# Minibinder mutations against the thioesterase PaaI

The target is hydroxyphenylacetyl-CoA thioesterase PaaI from Microbacteriaceae.

Target sequence: MTDVATERQGGDRPADEQADAAASDRLNREMMQRDLASAMLGMVVERDDPGHAVVSMRVREDMTNGFAITHGGLVFTLADTAFAIACNEDHRVTVAAGADITFLKSTVAGQTLTATAVRRARSGRTGLYDVTVVDEQGDAVAEFRGRSISTNRTI

Starting binder sequence: SAKSRIKYFIEDLEFVLKIAEKKLKEGKLRGSRVGRRVFSQAEMQMERVESDPEVKEYEKDPEFKKLVKLFKKLAKAYEEGSSSSQ

This is the structural model for those sequences.
């Protein structure tokens, strides 16, 4: 069975932009409600606009590695969560096609990490997003770049 | 002393409740889309704590009682701002 593509690339008019933003809000709300990993890690979504997400997490003692610093995989998970929210900008389910991270500063239990994901570019089904993870003093902890691809699935 | 996982659930609850309280003080808990999302996340974390069988060990702990009172304050403020459901 052949799917018929009827989607628009971003909003062409104010009403289309409002409809895309509403669809993005619903998609991200449902996605995060079912995201057991982010809930288990206590992440809090503080912004979830199309192409702009902010997610925070307090580092617990059970999130540290054998050197008592925040496990790098959990810093990645925080950045990836912000990326996932930011890249789901319209009706189309959009998933990661690739990502890389650079760790800049170690953190420890008791600190608060904040990931800010912003759209850098979108072209067709492909998106590029930058995520900065900072500690509570605003120091850069990690830089993350995500590449997204929009699927034919919609909500 | 041996620790259960509920200590970590309580830490997560405290974290989201502080954020929700900030939104309430700014008039943006129910009054913003993100504030409504933060409160929903606080409800999920409260349920996670309440459903843990070891929660009874914390019922008389003064710090835990403060968190429960804060949640109830936020919930009351949220409900008083409610309009008809969709």
């Amino acid at each position: 069975m052949t799917d018929v593509a009827t989607e628009r690339q971003g909003g062409d008019r104010p009403a289309d932009e409002q409809a895309d933003a509403a669809a993005s809000d619903r998609l991200n709300r449902e996605m995060m409600q079912r995201d057991l990993a982010s809930a288990m890690l206590g992440m809090v979504v503080e912004r979830d606009d199309p192409g702009h997400a902010v997610v925070s997490m307090r580092v617990r003692e059970d999130m540290t590695n054998g050197f008592a610093i925040t496990h790098g995989g959990l810093v990645f998970t925080l950045a990836d969560t912000a990326f996932a929210i930011a890249c789901n900008e319209d009706h189309r389910v959009t998933v990661a096609a690739g990502a890389d991270i650079t760790f800049l500063k170690s953190t420890v239990a008791g600190q608060t990490l904040t990931a800010t994901a912003v759209r850098r570019a979108r072209s067709g089904r492909t998106g590029l997003y930058d995520v900065t993870v900072v500690d509570e003093q605003g120091d850069a902890v990690a830089e993350f770049r995500g590449r997204s691809i929009s699927t034919n699935r919609t909500i | 002393s041996a620790k259960s996982r509920i200590k970590y659930f309580i830490e997560d609850l405290e974290f989201v409740l502080k954020i929700a309280e900030k939104k309430l003080k700014e008039g943006k808990l129910r009054g913003s889309r993100v504030g409504r999302r933060v409160f929903s996340q606080a409800e999920m974390q409260m349920e996670r704590v309440e459903s843990d069988p070891e929660v009874k060990e914390y019922e008389k702990d003064p710090e835990f009682k403060k968190l429960v009172k804060l949640f109830k304050k936020l919930a009351k403020a949220y409900e008083e701002g409610s309009s008809s459901s969709q």

The structures and binding effects described here may be plausible, but all are computed and none is measured.

## The helices across the target strand

The first mutant carries V16T, I19T and R37K and is computed to be unfavorable, so the starting design remains the template. Both threonines still touch target V44, and binder K37 keeps the salt bridges to target D25 and D48. Binder Q45 and R48 lose their hydrogen bonds to the target A39 backbone. Threonine may cover the nonpolar V44 less well, though its effect is not isolated.

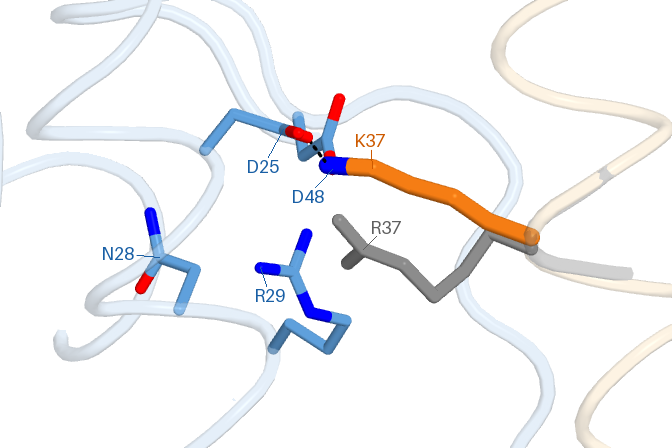
R37K, with the old side chain in gray, the new one in orange, and target D25, N28, R29 and D48 in blue. These views use one predicted model apiece and draw its polar contacts as dashes; some don't hold up in repeat predictions, and the text doesn't count them.

I19N with Q41Y is computed to be strongly unfavorable, and no reliable bound arrangement emerges. In the template, I19 lies against target V44 and E46, while Q41 hydrogen-bonds to the target V45 backbone. Asparagine offers less nonpolar surface, and tyrosine may be too bulky to replace the glutamine.

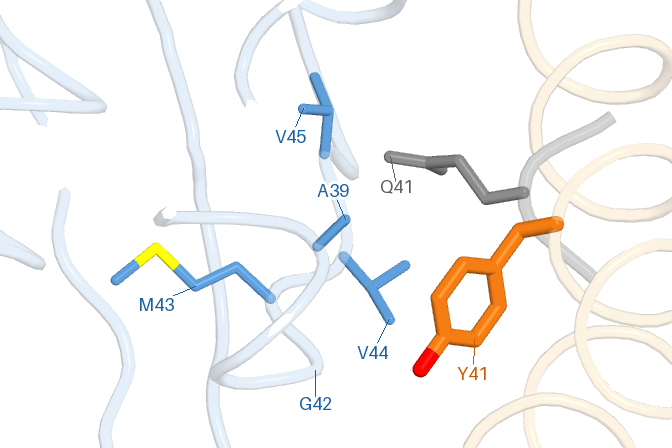
Q41Y laid onto the template's pose, near target M43, V44 and V45.

The pair R5L and V16E is also computed to be very unfavorable, leaving the binder's placement uncertain. Binder R5 has no lasting contact in the template, whereas V16 rests on target V44. Burying a carboxylate against that valine is the likelier cost.

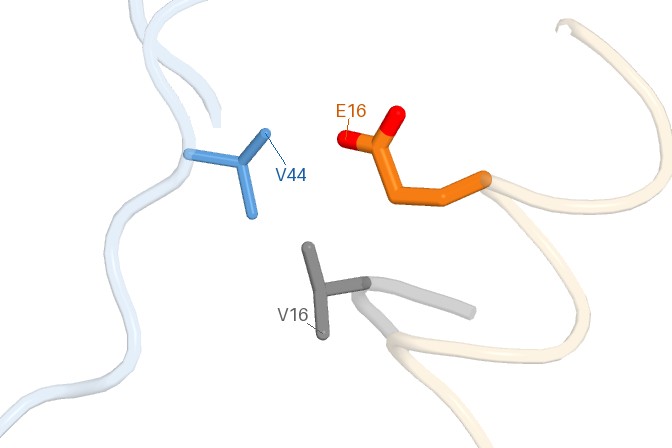
V16E laid onto the template's pose, beside target V44.

## Helix 2 and its surroundings

R37M together with M44Q is computed to be favorable. Binder R37 pairs with target D25 and D48 but sits near the like charge of target R29; methionine instead nestles among target N28, R29, M32 and V45. Binder Q44 retains contact with target A39 and adds a hydrogen bond to the target Q33 backbone. Better packing, less repulsion and the new bond may all contribute. This mutant becomes the template.

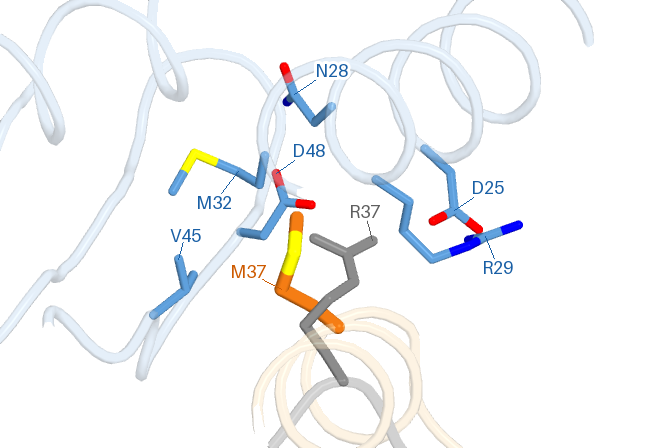
R37M among target D25, N28, R29, M32, V45 and D48.

Adding K23L and Q44E is computed to be highly unfavorable, with no dependable model of the complex. In the template, K23 only grazes target E46, and Q44 bonds to the target Q33 backbone. Glutamate lacks glutamine's amide donor and cannot ordinarily bond to a backbone carbonyl, which could explain the loss.

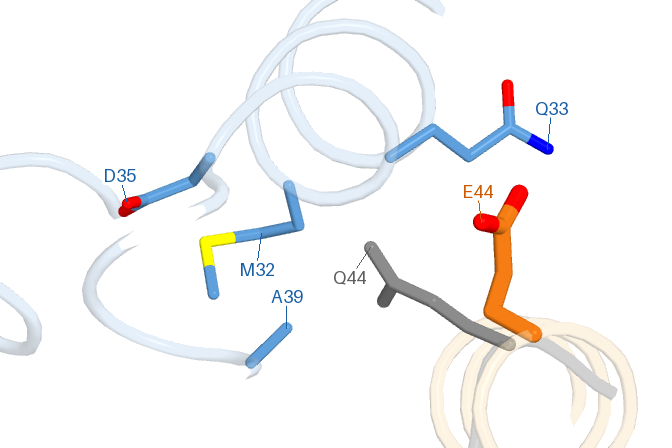
Q44E laid onto the template's pose, near target M32, Q33, D35 and A39.

The mutant with V34S and F64L is computed to be favorable, and both mutations join the template. Binder V34 leans on target E46 and R47, while serine merely brushes that stretch. Position 64 makes no persistent target contact with either side chain. A salt bridge appears between binder E14 and target R58, but the contacts at the mutated sites do not explain the gain.

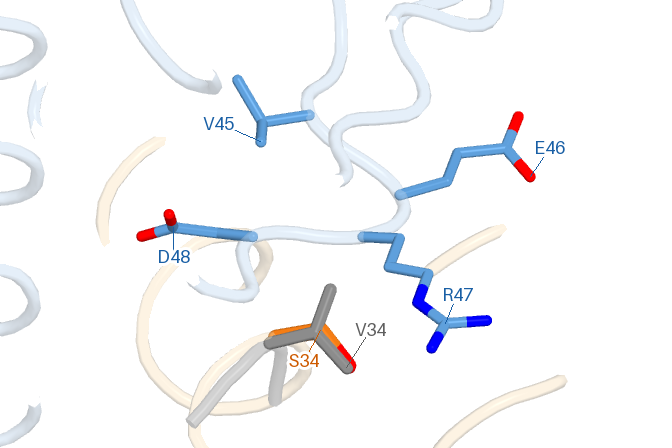
V34S beside target V45, E46, R47 and D48.

V38Y plus R48Y is computed to be strongly unfavorable and yields no trustworthy pose. The template's V38 sits against target V44, and its R48 hydrogen-bonds to the target A39 backbone. Aromatic rings may crowd the first site and forfeit the bond at the second.

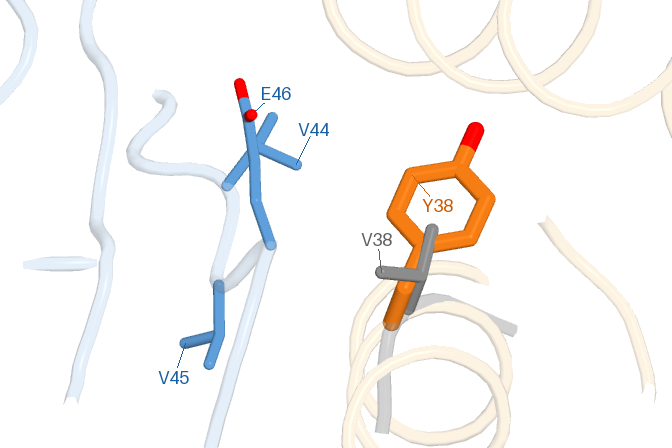
V38Y beside target V44, V45 and E46.

Combining F15Y, V38P and Q44Y is computed to be very unfavorable. Binder Y15 preserves the phenylalanine's contacts and adds a hydrogen bond to target S56, but Y44 gives up the bond to the target Q33 backbone. Binder P38 still meets target V44, although proline, lacking a backbone NH, probably strains helix 2.

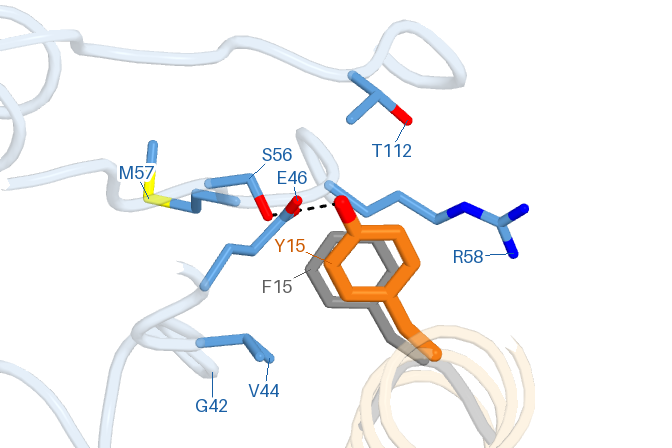
F15Y among target V44, S56, M57, R58 and T112.

For K23Y, R33Y and S34F, the effect is computed to be highly unfavorable. Binder R33 hydrogen-bonds to target A21, S24 and D48 and pairs with the charge of D48; tyrosine abandons these for target R29 and Q33. Binder Y23 and F34 gain contacts, but the pose shifts and binder Y8 leaves target R60 and D62. The added aromatic packing apparently cannot repay what is displaced.

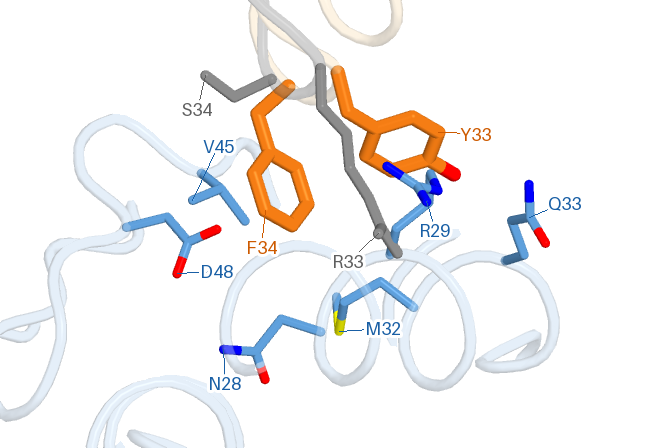
R33Y and S34F near target R29, M32, Q33 and D48, with the old binder laid onto the new pose.

## Helix 1 and the loop around target R60

The mutant carrying E11D, D12R and R36K is computed to be strongly unfavorable, and its position on the target is unresolved. Binder D12 forms a salt bridge with target R60 in the template, so arginine would turn attraction into repulsion. That is the likeliest cause, since the other mutations conserve charge.

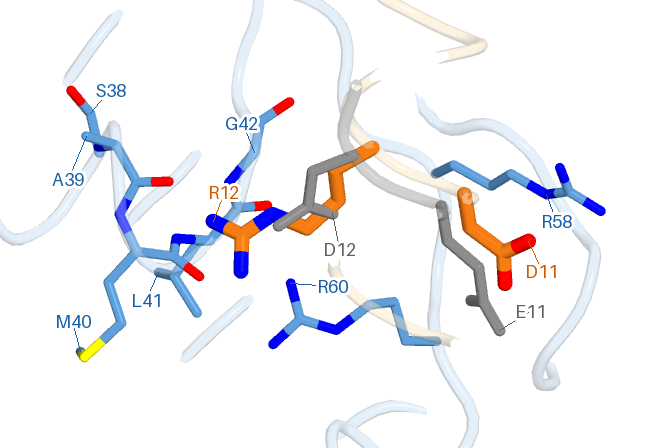
D12R and E11D laid onto the template's pose, near target G42, R58 and R60.

K3R with Y8I is computed to be about neutral, and the template stays. Either residue at binder position 3 only skims target E61. Isoleucine keeps the tyrosine's contact with target R60 and drops that with D62, suggesting the ring is dispensable.

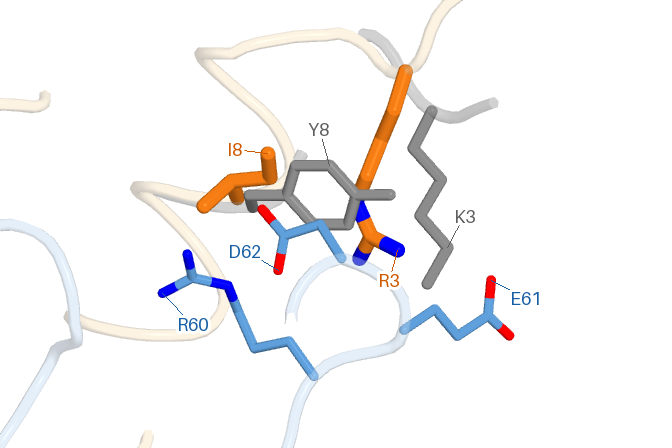
Y8I and K3R beside target R60, E61 and D62.

Y8N, D12N and F15H together are computed to be favorable and are carried forward. Where Y8 simply rests on target R60 and D62, binder N8 hydrogen-bonds to both. Binder N12 trades the salt bridge for hydrogen bonds to target R60 and the backbone of target A39 and M40. Binder H15 covers less of the strands than phenylalanine but bonds to target S56, and binder K7 now pairs with target E61. This polar patch seems to suit compact hydrogen-bonding groups, though no single mutation can be credited.

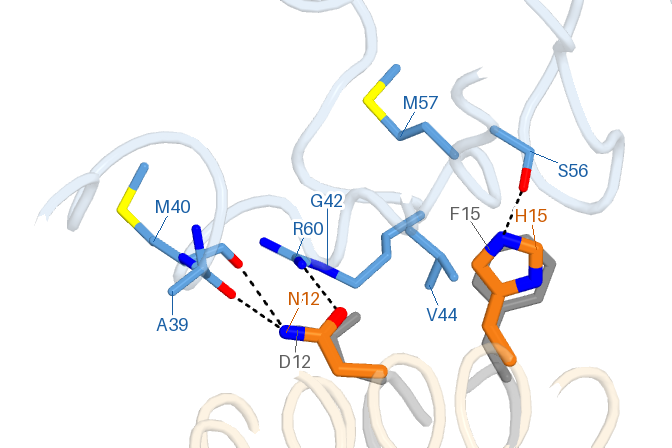
F15H and D12N among target A39, M40, V44, S56 and R60.

## The face of helix 2 and the charged rim

On this template, E11K with M37F is computed to be very unfavorable. Binder K11 loses the glutamate's contact with target R60 and approaches the positive target R58. Binder F37 keeps methionine's neighbors and also reaches target D48, while the bond from binder S40 to target Q33 disappears. Repulsion, the rigid ring or both could be responsible.

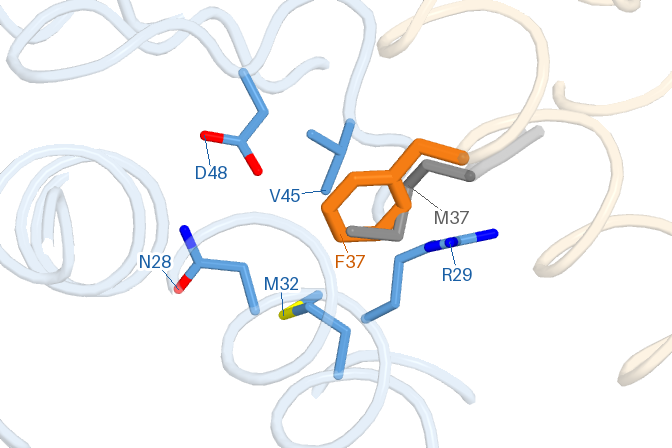
M37F among target N28, R29, M32, V45 and D48.

The combination of K7E and M37R is computed to be strongly unfavorable. Reversing the charge at binder position 7 removes the salt bridge to target E61. Binder R37 pairs with target D48, but loses target M32 and again lies near the positive R29. This fits a preference for methionine, without separating it from the lost bridge.

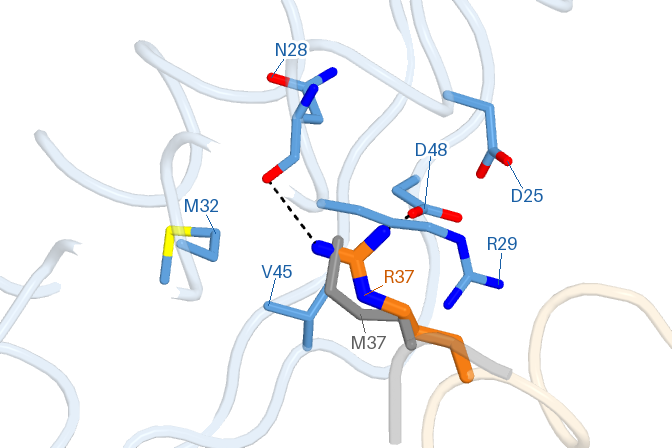
M37R among target N28, R29, M32, V45 and D48.

With S34R and Q41N, the result is computed to be highly unfavorable. Binder R34 reaches target D49 for a salt bridge but presses against the like-charged target R47. Binder N41 keeps the backbone bond to target V45, yet loses the one to M43 and the packing against V44 and V45. Asparagine may be too short here.

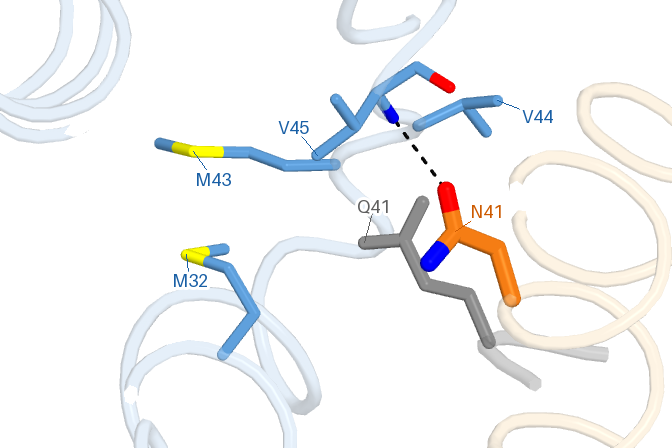
Q41N near target M32, M43, V44 and V45.

E14R plus S40D is computed to be essentially neutral and is not kept. Binder D40 exchanges a hydrogen bond to target Q33 for a salt bridge with target R29. Binder position 14, previously without a stable partner, now puts a positive charge near target R58. The gains and costs may cancel.

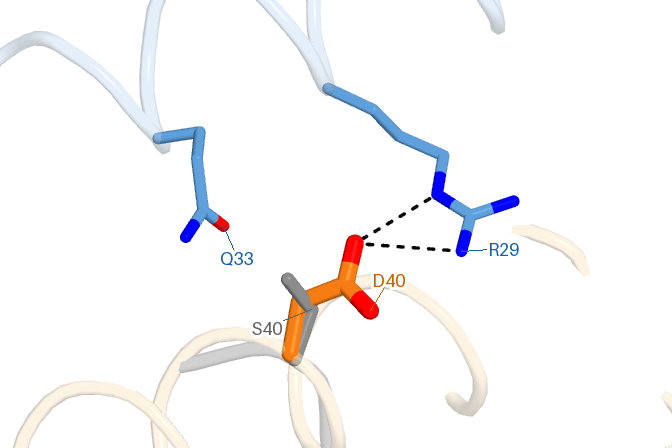
S40D beside target R29 and Q33.

N8H, S40V and R48T are jointly computed to be unfavorable. Binder H8 still hydrogen-bonds to target D62 but no longer to R60, and V40 touches target Q33 without serine's bond. Binder T48 loses the arginine's contact with target A39 and M40. Several small losses plausibly add up.

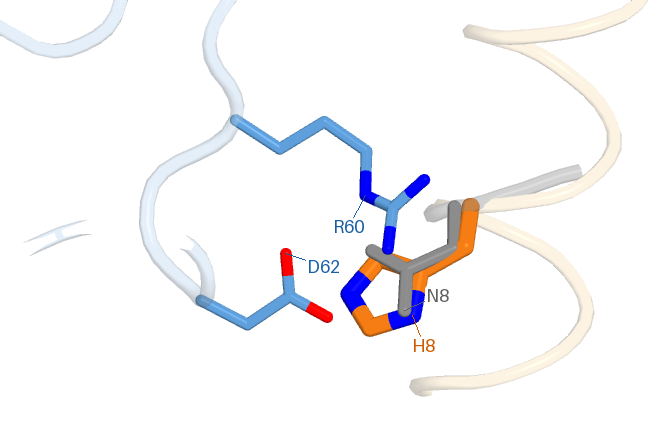
N8H beside target R60 and D62.

## The whole interface

The best design carries Y8N, D12N, F15H, V34S, R37M, M44Q and F64L. It is computed to be far more favorable than the start, and its interface is predicted with confidence.

Final binder sequence: SAKSRIKNFIENLEHVLKIAEKKLKEGKLRGSRSGRMVFSQAEQQMERVESDPEVKEYEKDPELKKLVKLFKKLAKAYEEGSSSSQ

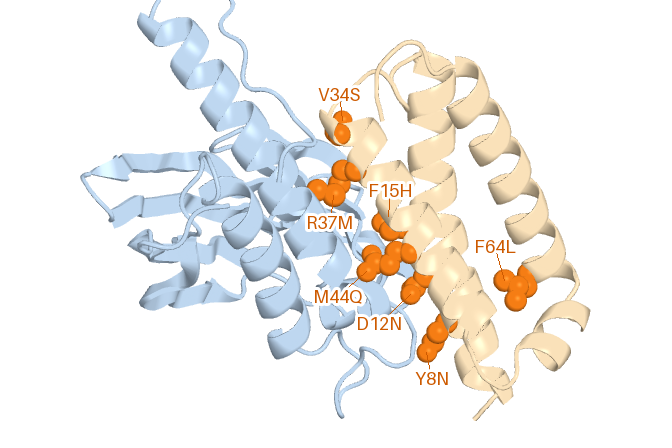
The final complex, with the target in pale blue, the binder in pale orange and side chains that differ from the start as orange spheres.

The predictions favor a nonpolar center surrounded by hydrogen bonds, many to the target's backbone. Because mutations come in groups, each positional preference is an inference. Binder V16, I19 and V38 cover target V44 with aliphatic side chains, and a flexible, uncharged M37 fits beside target M32 and V45. Glutamines at binder positions 41, 44 and 45 have the reach and amide groups to engage exposed backbone.

Around target R60 and S56, the predictions favor compact polar residues: binder N8, N12 and H15. At the edges they favor keeping binder K7 opposite target E61 and binder R33 opposite target D25 and D48, with a small residue at position 34. Binder positions 3, 14 and 40 appear to allow some variation.

The predictions argue against polar or charged replacements at binder positions 16 and 19, aromatic rings along the contact face of helix 2, and proline within it. They also disfavor a carboxylate at binder position 44, and positive charge at positions 11, 12, 34 or 37, where it would face the target's arginines.